# Refining a nanobody against Bacteroides fragilis co-chaperonin GroES

Target sequence: MNIKPLADRVLILPAPAEEKTIGGIIIPDTAKEKPLKGEVVAVGHGTKDEEMVLKAGDTVLYGKYAGTELEVEGTKYLIMRQSDVLAVLG

Starting nanobody, numbered sequentially rather than by an antibody scheme: EVQLVESGGGLVQPGGSLTLSCAASGSISNAVLMAWYRQAPGKKRELVAGIYIFGDTRYADSVKGRFTISRDNAKNSVYLQMNSLRAEDTAVYYCAVRRFFRGESHHWGQGTLVTVSS

The two are predicted to dock like this:
């Protein structure tokens, strides 16, 4: 199945959850709002008002509740608007 | 475990063309990224071109407009069409497959040598 995001949407492969060591420090409540990391795997063409600046291959941060989950052949992706992406990592 | 075999390398004059092929021993339909990398003597291995699972592509600036990557999932193959070759394109070219998030190691082929010289 081929997927092409429409308009200013991007398709993101979420990074695996970070593992904690058994002897690790308990994460305080403030860590509940940490952004999540993912890799952009497809982008739309943009719109008149929102030029597409993300590109496939970008590593990004996004909010925990951003986007809509979809599954393709056993792999989970997120689709969201470019404006829902918080940052591109170096 | 997937095995990758590159072919199509060789000696070519500047301005010439070559097509590299990479055959995979197993299905690549779920690979997130198929890519070509190259390594010239004394330099780090660098991405040349990548094609993501749904067709989006990425190219190094030095090859944009001259190289084209494509994938054929039915043949378990990825290709690199190289046009307008220059001496600086001389390198060993490696096919790579990554099935998951970028932190996981790529599966690599053994490489094919491309020499661009008069």
């Amino acid at each position: 199945m081929n997927i092409k995001p429409l308009a200013d949407r991007v398709l993101i492969l979420p990074a695996p959850a970070e593992e904690k060591t058994i002897g690790g420090i308990i994460i305080p409540d403030t860590a509940k709002e940490k952004p999540l990391k993912g890799e952009v795997v497809a982008v739309g063409h943009g719109t008149k008002d929102e030029e597409m600046v993300l590109k496939a291959g970008d590593t990004v941060l996004y909010g925990k509740y951003a986007g809509t989950e979809l599954e393709v052949e056993g792999t989970k992706y997120l689709i969201m608007r470019q404006s829902d992406v918080l940052a591109v990592l170096g | 475990e997937v095995q990758l075999v590159e072919s199509g390398g060789g000696l070519v004059q500047p301005g010439g063309s070559l097509t590299l092929s990479c055959a995979a021993s197993g299905s690549i339909s779920n690979a997130v990224l198929m890519a070509w990398y190259r390594q010239a003597p004394g330099k780090k291995r660098e991405l040349v071109a990548g094609i993501y699972i749904f067709g989006d592509t990425r190219y190094a600036d030095s090859v944009k407009g001259r190289f084209t990557i494509s994938r054929d999932n039915a043949k378990n193959s990825v290709y690199l069409q190289m046009n307008s070759l220059r001496a600086e394109d001389t390198a060993v070219y490696y096919c790579a497959v990554r099935r998951f998030f970028r932190g996981e190691s790529h599966h690599w082929g053994q490489g094919t040598l491309v020499t661009v010289s008069s």

All structures and binding effects described here are computed predictions, not measurements.

## 1. F101Y + R102M

In the binder's CDR3 loop, Phe101 rests against target Pro14 to Pro16 and Lys37 to Glu39. Binder Arg102 forms a salt bridge with target Glu39 and hydrogen bonds with Thr59 and the Gly57 backbone.

In a word, the predicted effect is neutral. Tyr101 touches only target Pro16, while Met102 lies against Glu39 and Thr59 without polar bonds. The contacts do not explain why these losses are tolerated. The starting design remains the template, the best design so far, on which each candidate is built.

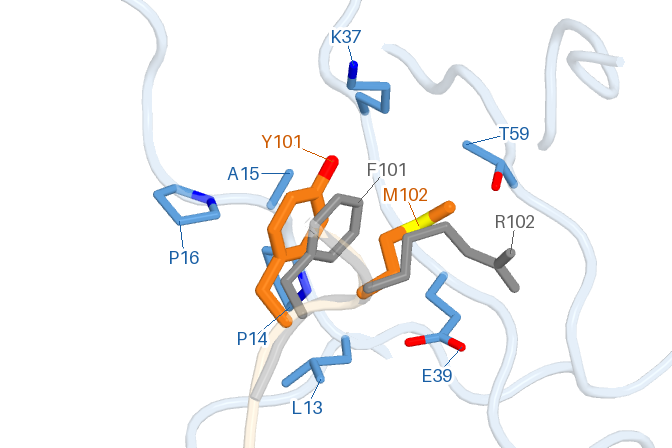
F101Y + R102M near target Pro16, Glu39 and Thr59, with old side chains gray, new ones orange and target residues blue. Only one of the repeated predictions is pictured each time, with dashes for its possible hydrogen bonds; the description keeps to bonds found in a majority of the models.

## 2. F54V + R58Y

In CDR2, binder Phe54 nestles among target Asn2, Ile3, Leu11, Val72 and Tyr77. Binder Arg58 pairs with target Asp58 and hydrogen-bonds to the Ala56 and Gly57 backbone.

Set against the template, this candidate is predicted to bind far worse, and it has no reliable modelled position. Valine may underfill the largely hydrophobic patch, and tyrosine cannot form the salt bridge.

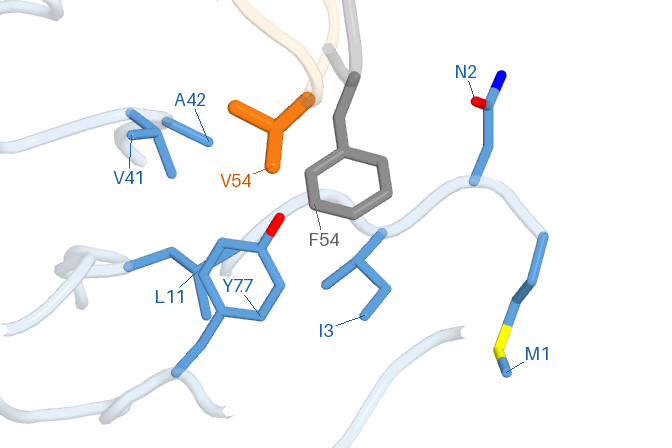
F54V, overlaid on the template's pose, near target Ile3, Leu11 and Tyr77.

## 3. V32A + I53V

Binder Val32, in CDR1, contacts target Leu13, while binder Ile53 grazes target Asn2 and Tyr77.

Introduce these replacements and you get a decline in predicted binding. Val53 meets target Val41, but Ala32 hardly reaches Leu13, and binder Phe101 loses target Pro14. Reduced hydrophobic contact around Leu13 is a plausible cause.

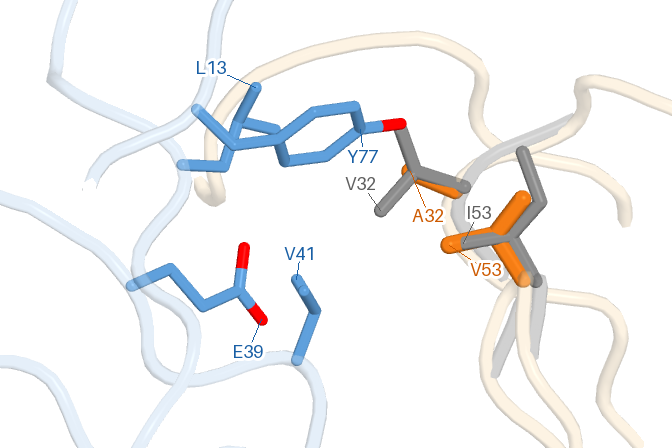
V32A + I53V beside target Leu13, Val41 and Tyr77.

## 4. F54Y + R98K

Binder Phe54 occupies the hydrophobic patch, and Arg98, in CDR3, forms a salt bridge with target Glu39.

The short verdict on predicted binding is far worse, and no dependable pose emerges. The added hydroxyl may be costly to bury, or lysine may miss the geometry that arginine provides.

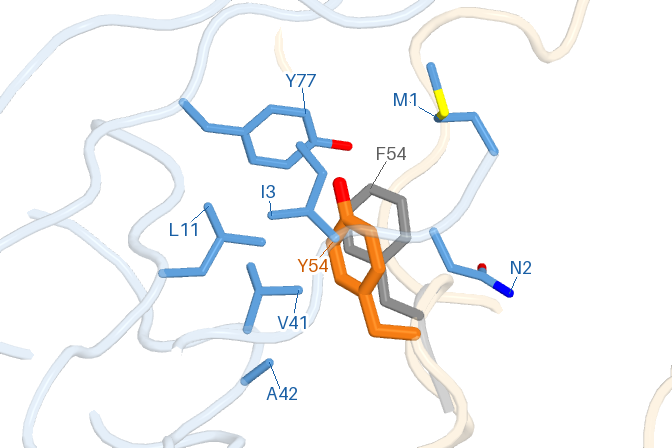
F54Y among target Ile3, Leu11 and Tyr77.

## 5. S29L + F101Q

Binder Ser29, in CDR1, brushes target Glu73, while Phe101 covers the target surface around Pro16 and Gly38.

Compared with the template, the candidate's computed binding is inferior. Neither new residue holds a stable contact, and binder Arg102 and Arg58 lose their salt bridge to target Glu39 and hydrogen bond to Ala56, respectively. Removing the broad aromatic ring probably loosens the interface.

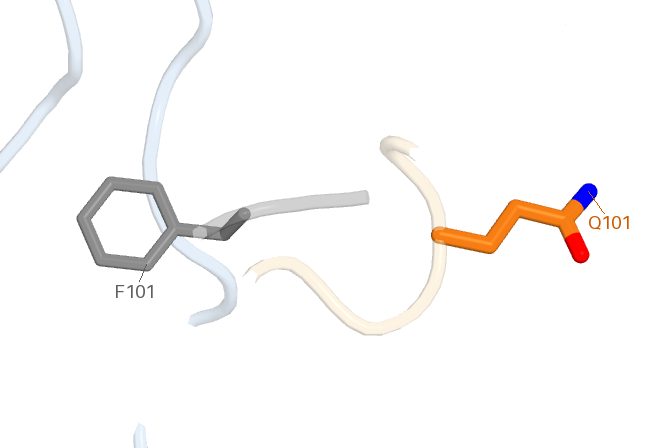
F101Q, with the old binder overlaid on the new pose and no target residue close enough to draw.

## 6. S29E + R58K

Binder Ser29 sits at the interface's edge. Binder Arg58 bonds to target Asp58 and the nearby backbone, but lies close to the like-charged Lys55.

Make both replacements and predicted binding hardly shifts, so the template stays. Glu29 finds no lasting partner, and Lys58 only skims target Ala56 and Gly57. Arginine's bonds here may matter less than they appear to.

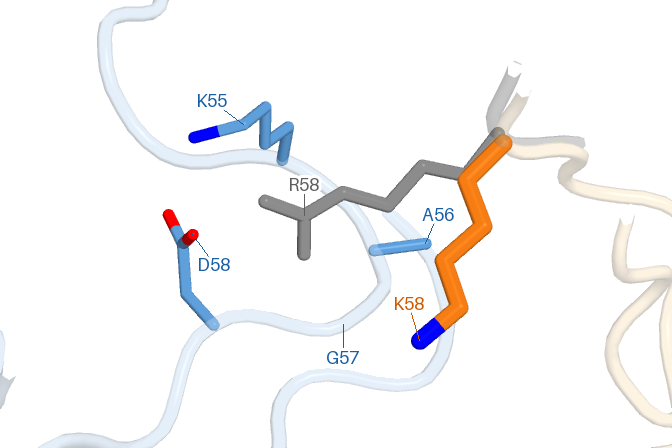
R58K beside target Lys55, Ala56, Gly57 and Asp58.

## 7. D56N + R98E

Binder Asp56, in CDR2, touches target Ala42 and Ala56 and hydrogen-bonds to the Val43 backbone. Binder Arg98 pairs with target Glu39.

Summed up briefly, the prediction is far worse. The candidate cannot be placed with confidence. A likely reason is that Glu98 turns attraction to Glu39 into repulsion, though Asn56 may contribute.

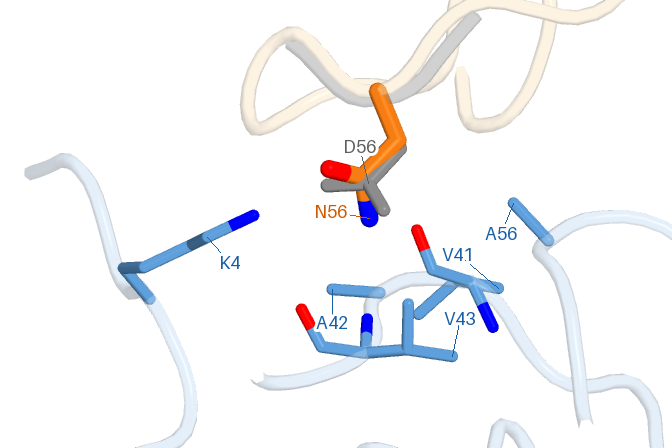
D56N, overlaid on the template's pose, near target Lys4, Ala42 and Val43.

## 8. Y52Q + R98A

Binder Tyr52, in CDR2, lies across target Val41, Ala56 and Gly57 and hydrogen-bonds to Glu39, the partner of binder Arg98.

Against the template, this candidate's expected binding is far inferior, with no trustworthy pose. Losing either the ring or the charge could be responsible. Each replacement of Arg98 has accompanied a large decline, although always alongside another change.

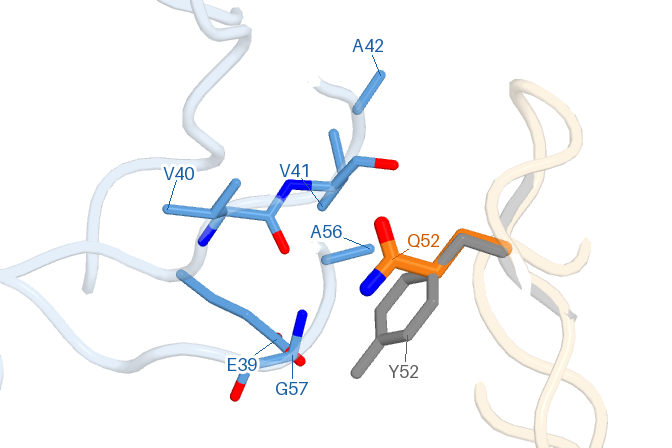
Y52Q, overlaid on the template's pose, near target Glu39, Val41 and Ala56.

## 9. D56N + R102S

Binder Asp56 holds the target's Val43 backbone, while binder Arg102 reaches target Glu39, Gly57 and Thr59.

Put in this pair and the result is weaker predicted binding. Asn56 preserves the old contacts, but Ser102 makes only a backbone hydrogen bond with Glu39. This suggests that serine lacks the reach or charge needed, although neutralizing position 56 could also hurt.

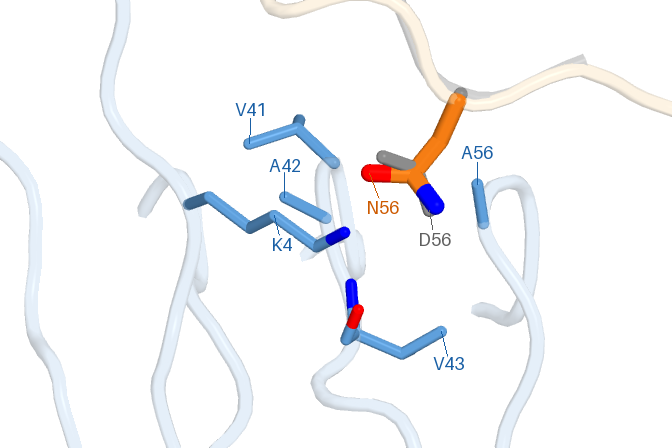
D56N beside target Lys4, Ala42, Val43 and Ala56.

## 10. I53V + F54L

Binder Ile53 makes only glancing contact, whereas Phe54 spans the target patch from Ile3 to Tyr77.

One word covers the prediction: neutral. Leu54 contacts target Ile3, Leu11 and Ala42, and Val53 remains peripheral. Binder Ser29 and Asn30 gain contact with target Glu73, while binder Arg58 loses a backbone bond. Leucine seems an adequate hydrophobic substitute in this setting, but neither replacement is kept.

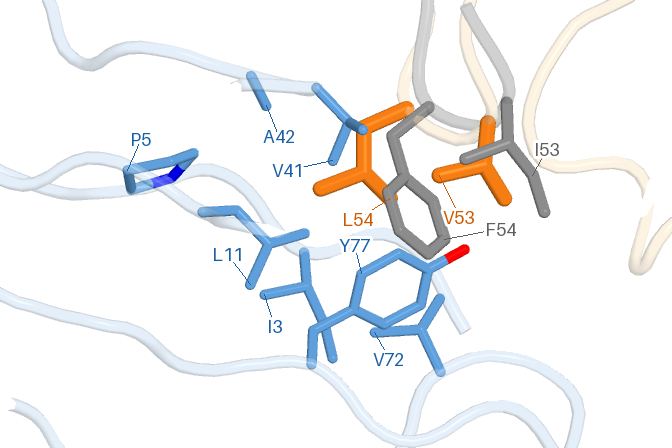
I53V + F54L among target Ile3, Leu11, Ala42 and Tyr77.

## 11. Y52F + F101Y

Binder Tyr52 hydrogen-bonds to target Glu39, and binder Phe101 lies against that same glutamate and the stretch from Pro14 to Pro16.

Weighed against the template, the candidate has superior predicted binding and becomes the new template. Phe52 gives up Glu39 but keeps target Val41, Ala56 and Gly57, whose nonpolar surface may suit it better. Tyr101 gains target Leu13 and releases Lys37. F101Y also appeared in the neutral first candidate, so its own contribution is unclear.

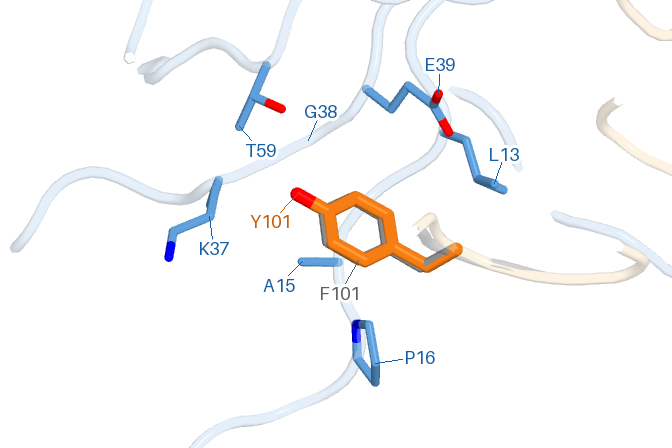
F101Y against target Leu13, Pro16, Gly38 and Glu39.

## 12. S29D + R102M

In this template, binder Ser29 has no persistent contact, and Arg102 bonds to target Glu39 and the Gly57 backbone.

Introduce the pair and computed binding declines. Asp29 stays unengaged, while Met102 touches target Glu39 and Thr59 without polar bonds. Losing those bonds is the likely cost, though the first candidate tolerated methionine, so context or Asp29 may matter too.

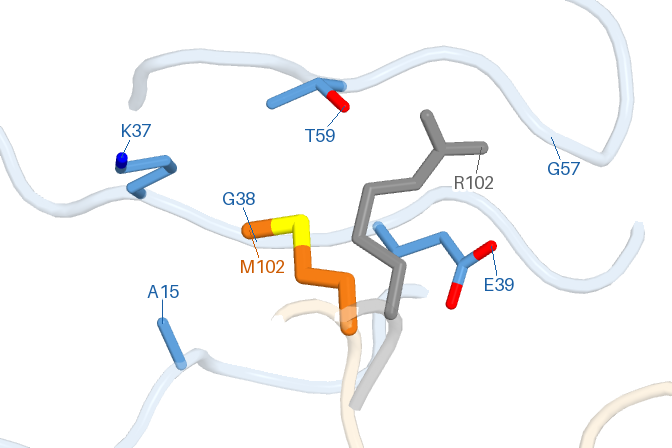
R102M near target Glu39, Gly57 and Thr59.

## 13. V32I + R102K

Binder Val32 touches target Leu13, and binder Arg102 links to target Glu39 and Gly57.

In a word, the prediction is better, and both replacements enter the template. The larger Ile32 reaches target Tyr77 as well as Leu13. Lys102 lies along Glu39 without the salt bridge and hydrogen-bonds to Thr59 and the Gly57 backbone. Fuller packing, the added bond or both could explain the gain.

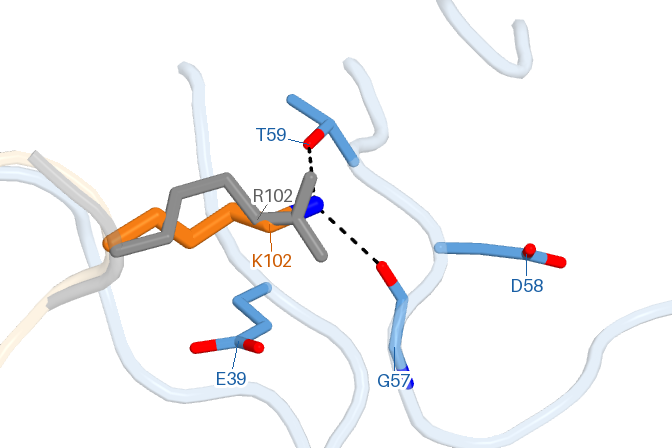
R102K beside target Glu39, Gly57 and Thr59.

## 14. F54M + K102R

Binder Phe54 fills the patch that includes target Val72, and binder Lys102 bonds to target Gly57 and Thr59.

Next to the template, this candidate's modelled binding is inferior. Met54 trades Val72 for target Ala42, and binder Ile32 loses target Tyr77. Arg102 keeps both hydrogen bonds and restores the Glu39 salt bridge, so the missing ring seems the likelier cause.

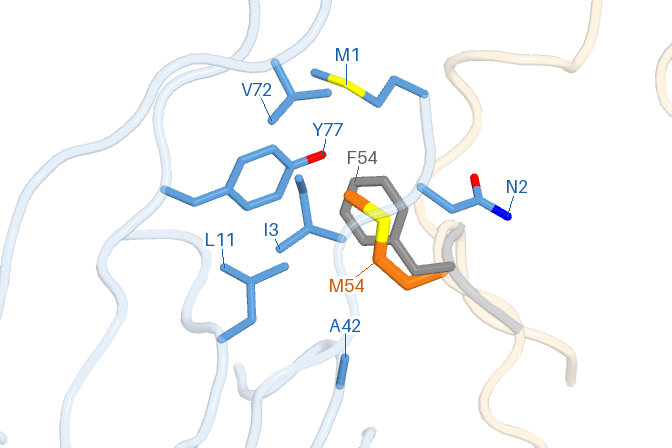
F54M among target Ile3, Leu11, Ala42, Val72 and Tyr77.

## 15. F54L + Y101G

Binder Phe54 covers the patch around target Leu11, while binder Tyr101 spans target Leu13 to Pro16, Gly38 and Glu39.

Apply these replacements and you get a steep fall in predicted binding, with no reliable pose. Since leucine was tolerated in candidate 10, suspicion falls mainly on glycine, which removes the whole side chain.

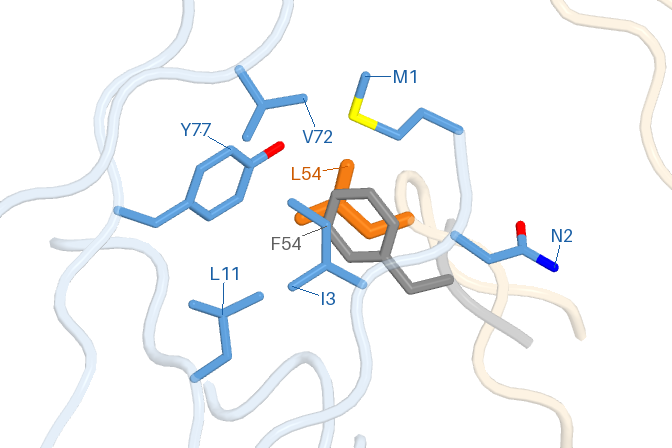
F54L near target Ile3, Leu11, Val72 and Tyr77.

## 16. M34K + F100G

Binder Met34, in CDR1, has no sustained target contact, and Phe100, in CDR3, merely brushes target Leu13.

The one-word prediction is better, and this candidate becomes the template. Lys34 also lacks a stable contact, and Gly100 only grazes target Leu13 and Glu39. The contacts do not explain the gain, though glycine might let the loop settle differently.

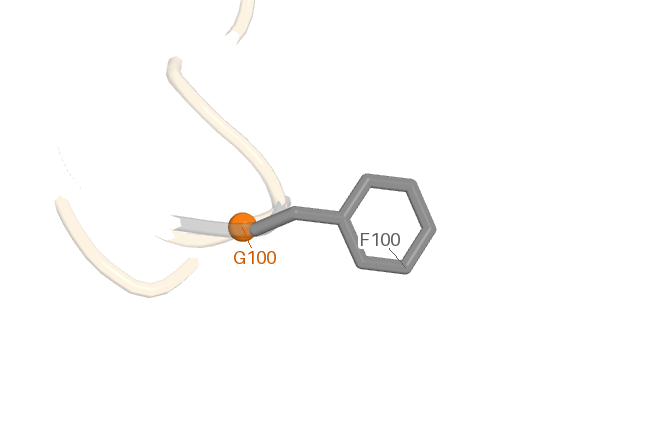
F100G, with no target residue close enough to draw.

## What this target wants from a binder

The best design is candidate 16, carrying V32I + M34K + Y52F + F100G + F101Y + R102K. It is predicted to bind far better than the start, with a confidently modelled interface.

Its sequence: EVQLVESGGGLVQPGGSLTLSCAASGSISNAILKAWYRQAPGKKRELVAGIFIFGDTRYADSVKGRFTISRDNAKNSVYLQMNSLRAEDTAVYYCAVRRGYKGESHHWGQGTLVTVSS

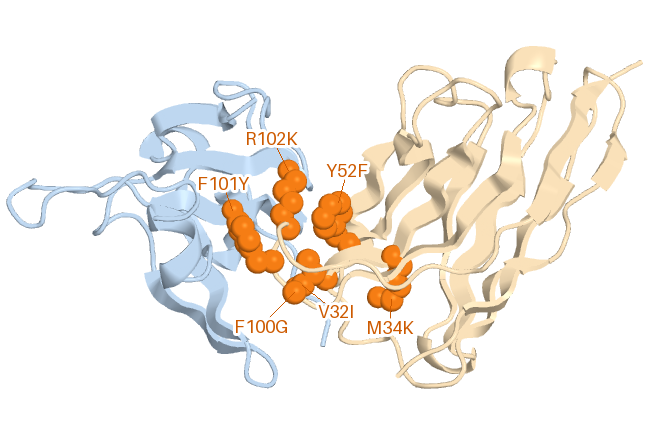
The final complex, with the target pale blue, the binder pale orange and side chains that differ from the start as orange spheres.

The predictions favor aromatic rings at three binder positions: Phe52 over target Val41, Ala56 and Gly57; Phe54 among Ile3, Leu11, Val72 and Tyr77; and Tyr101 along Leu13 to Pro16. A branched hydrophobic residue such as binder Ile32 adds cover for target Leu13.

Around these, they favor binder Arg98 paired with target Glu39, and a long hydrogen-bond donor such as Lys102 reaching target Gly57 and Thr59. Binder Asp56 holds the target's Val43 backbone and, in the final model, pairs with Lys4. Binder Arg58 pairs with target Asp58, although lysine appears acceptable.

The predictions argue against replacing binder Arg98, removing the ring at 52 or 101, placing valine, tyrosine or methionine at 54, or using very short side chains at 32 or 102. Because the replacements came in pairs, each of these single-position preferences remains an inference.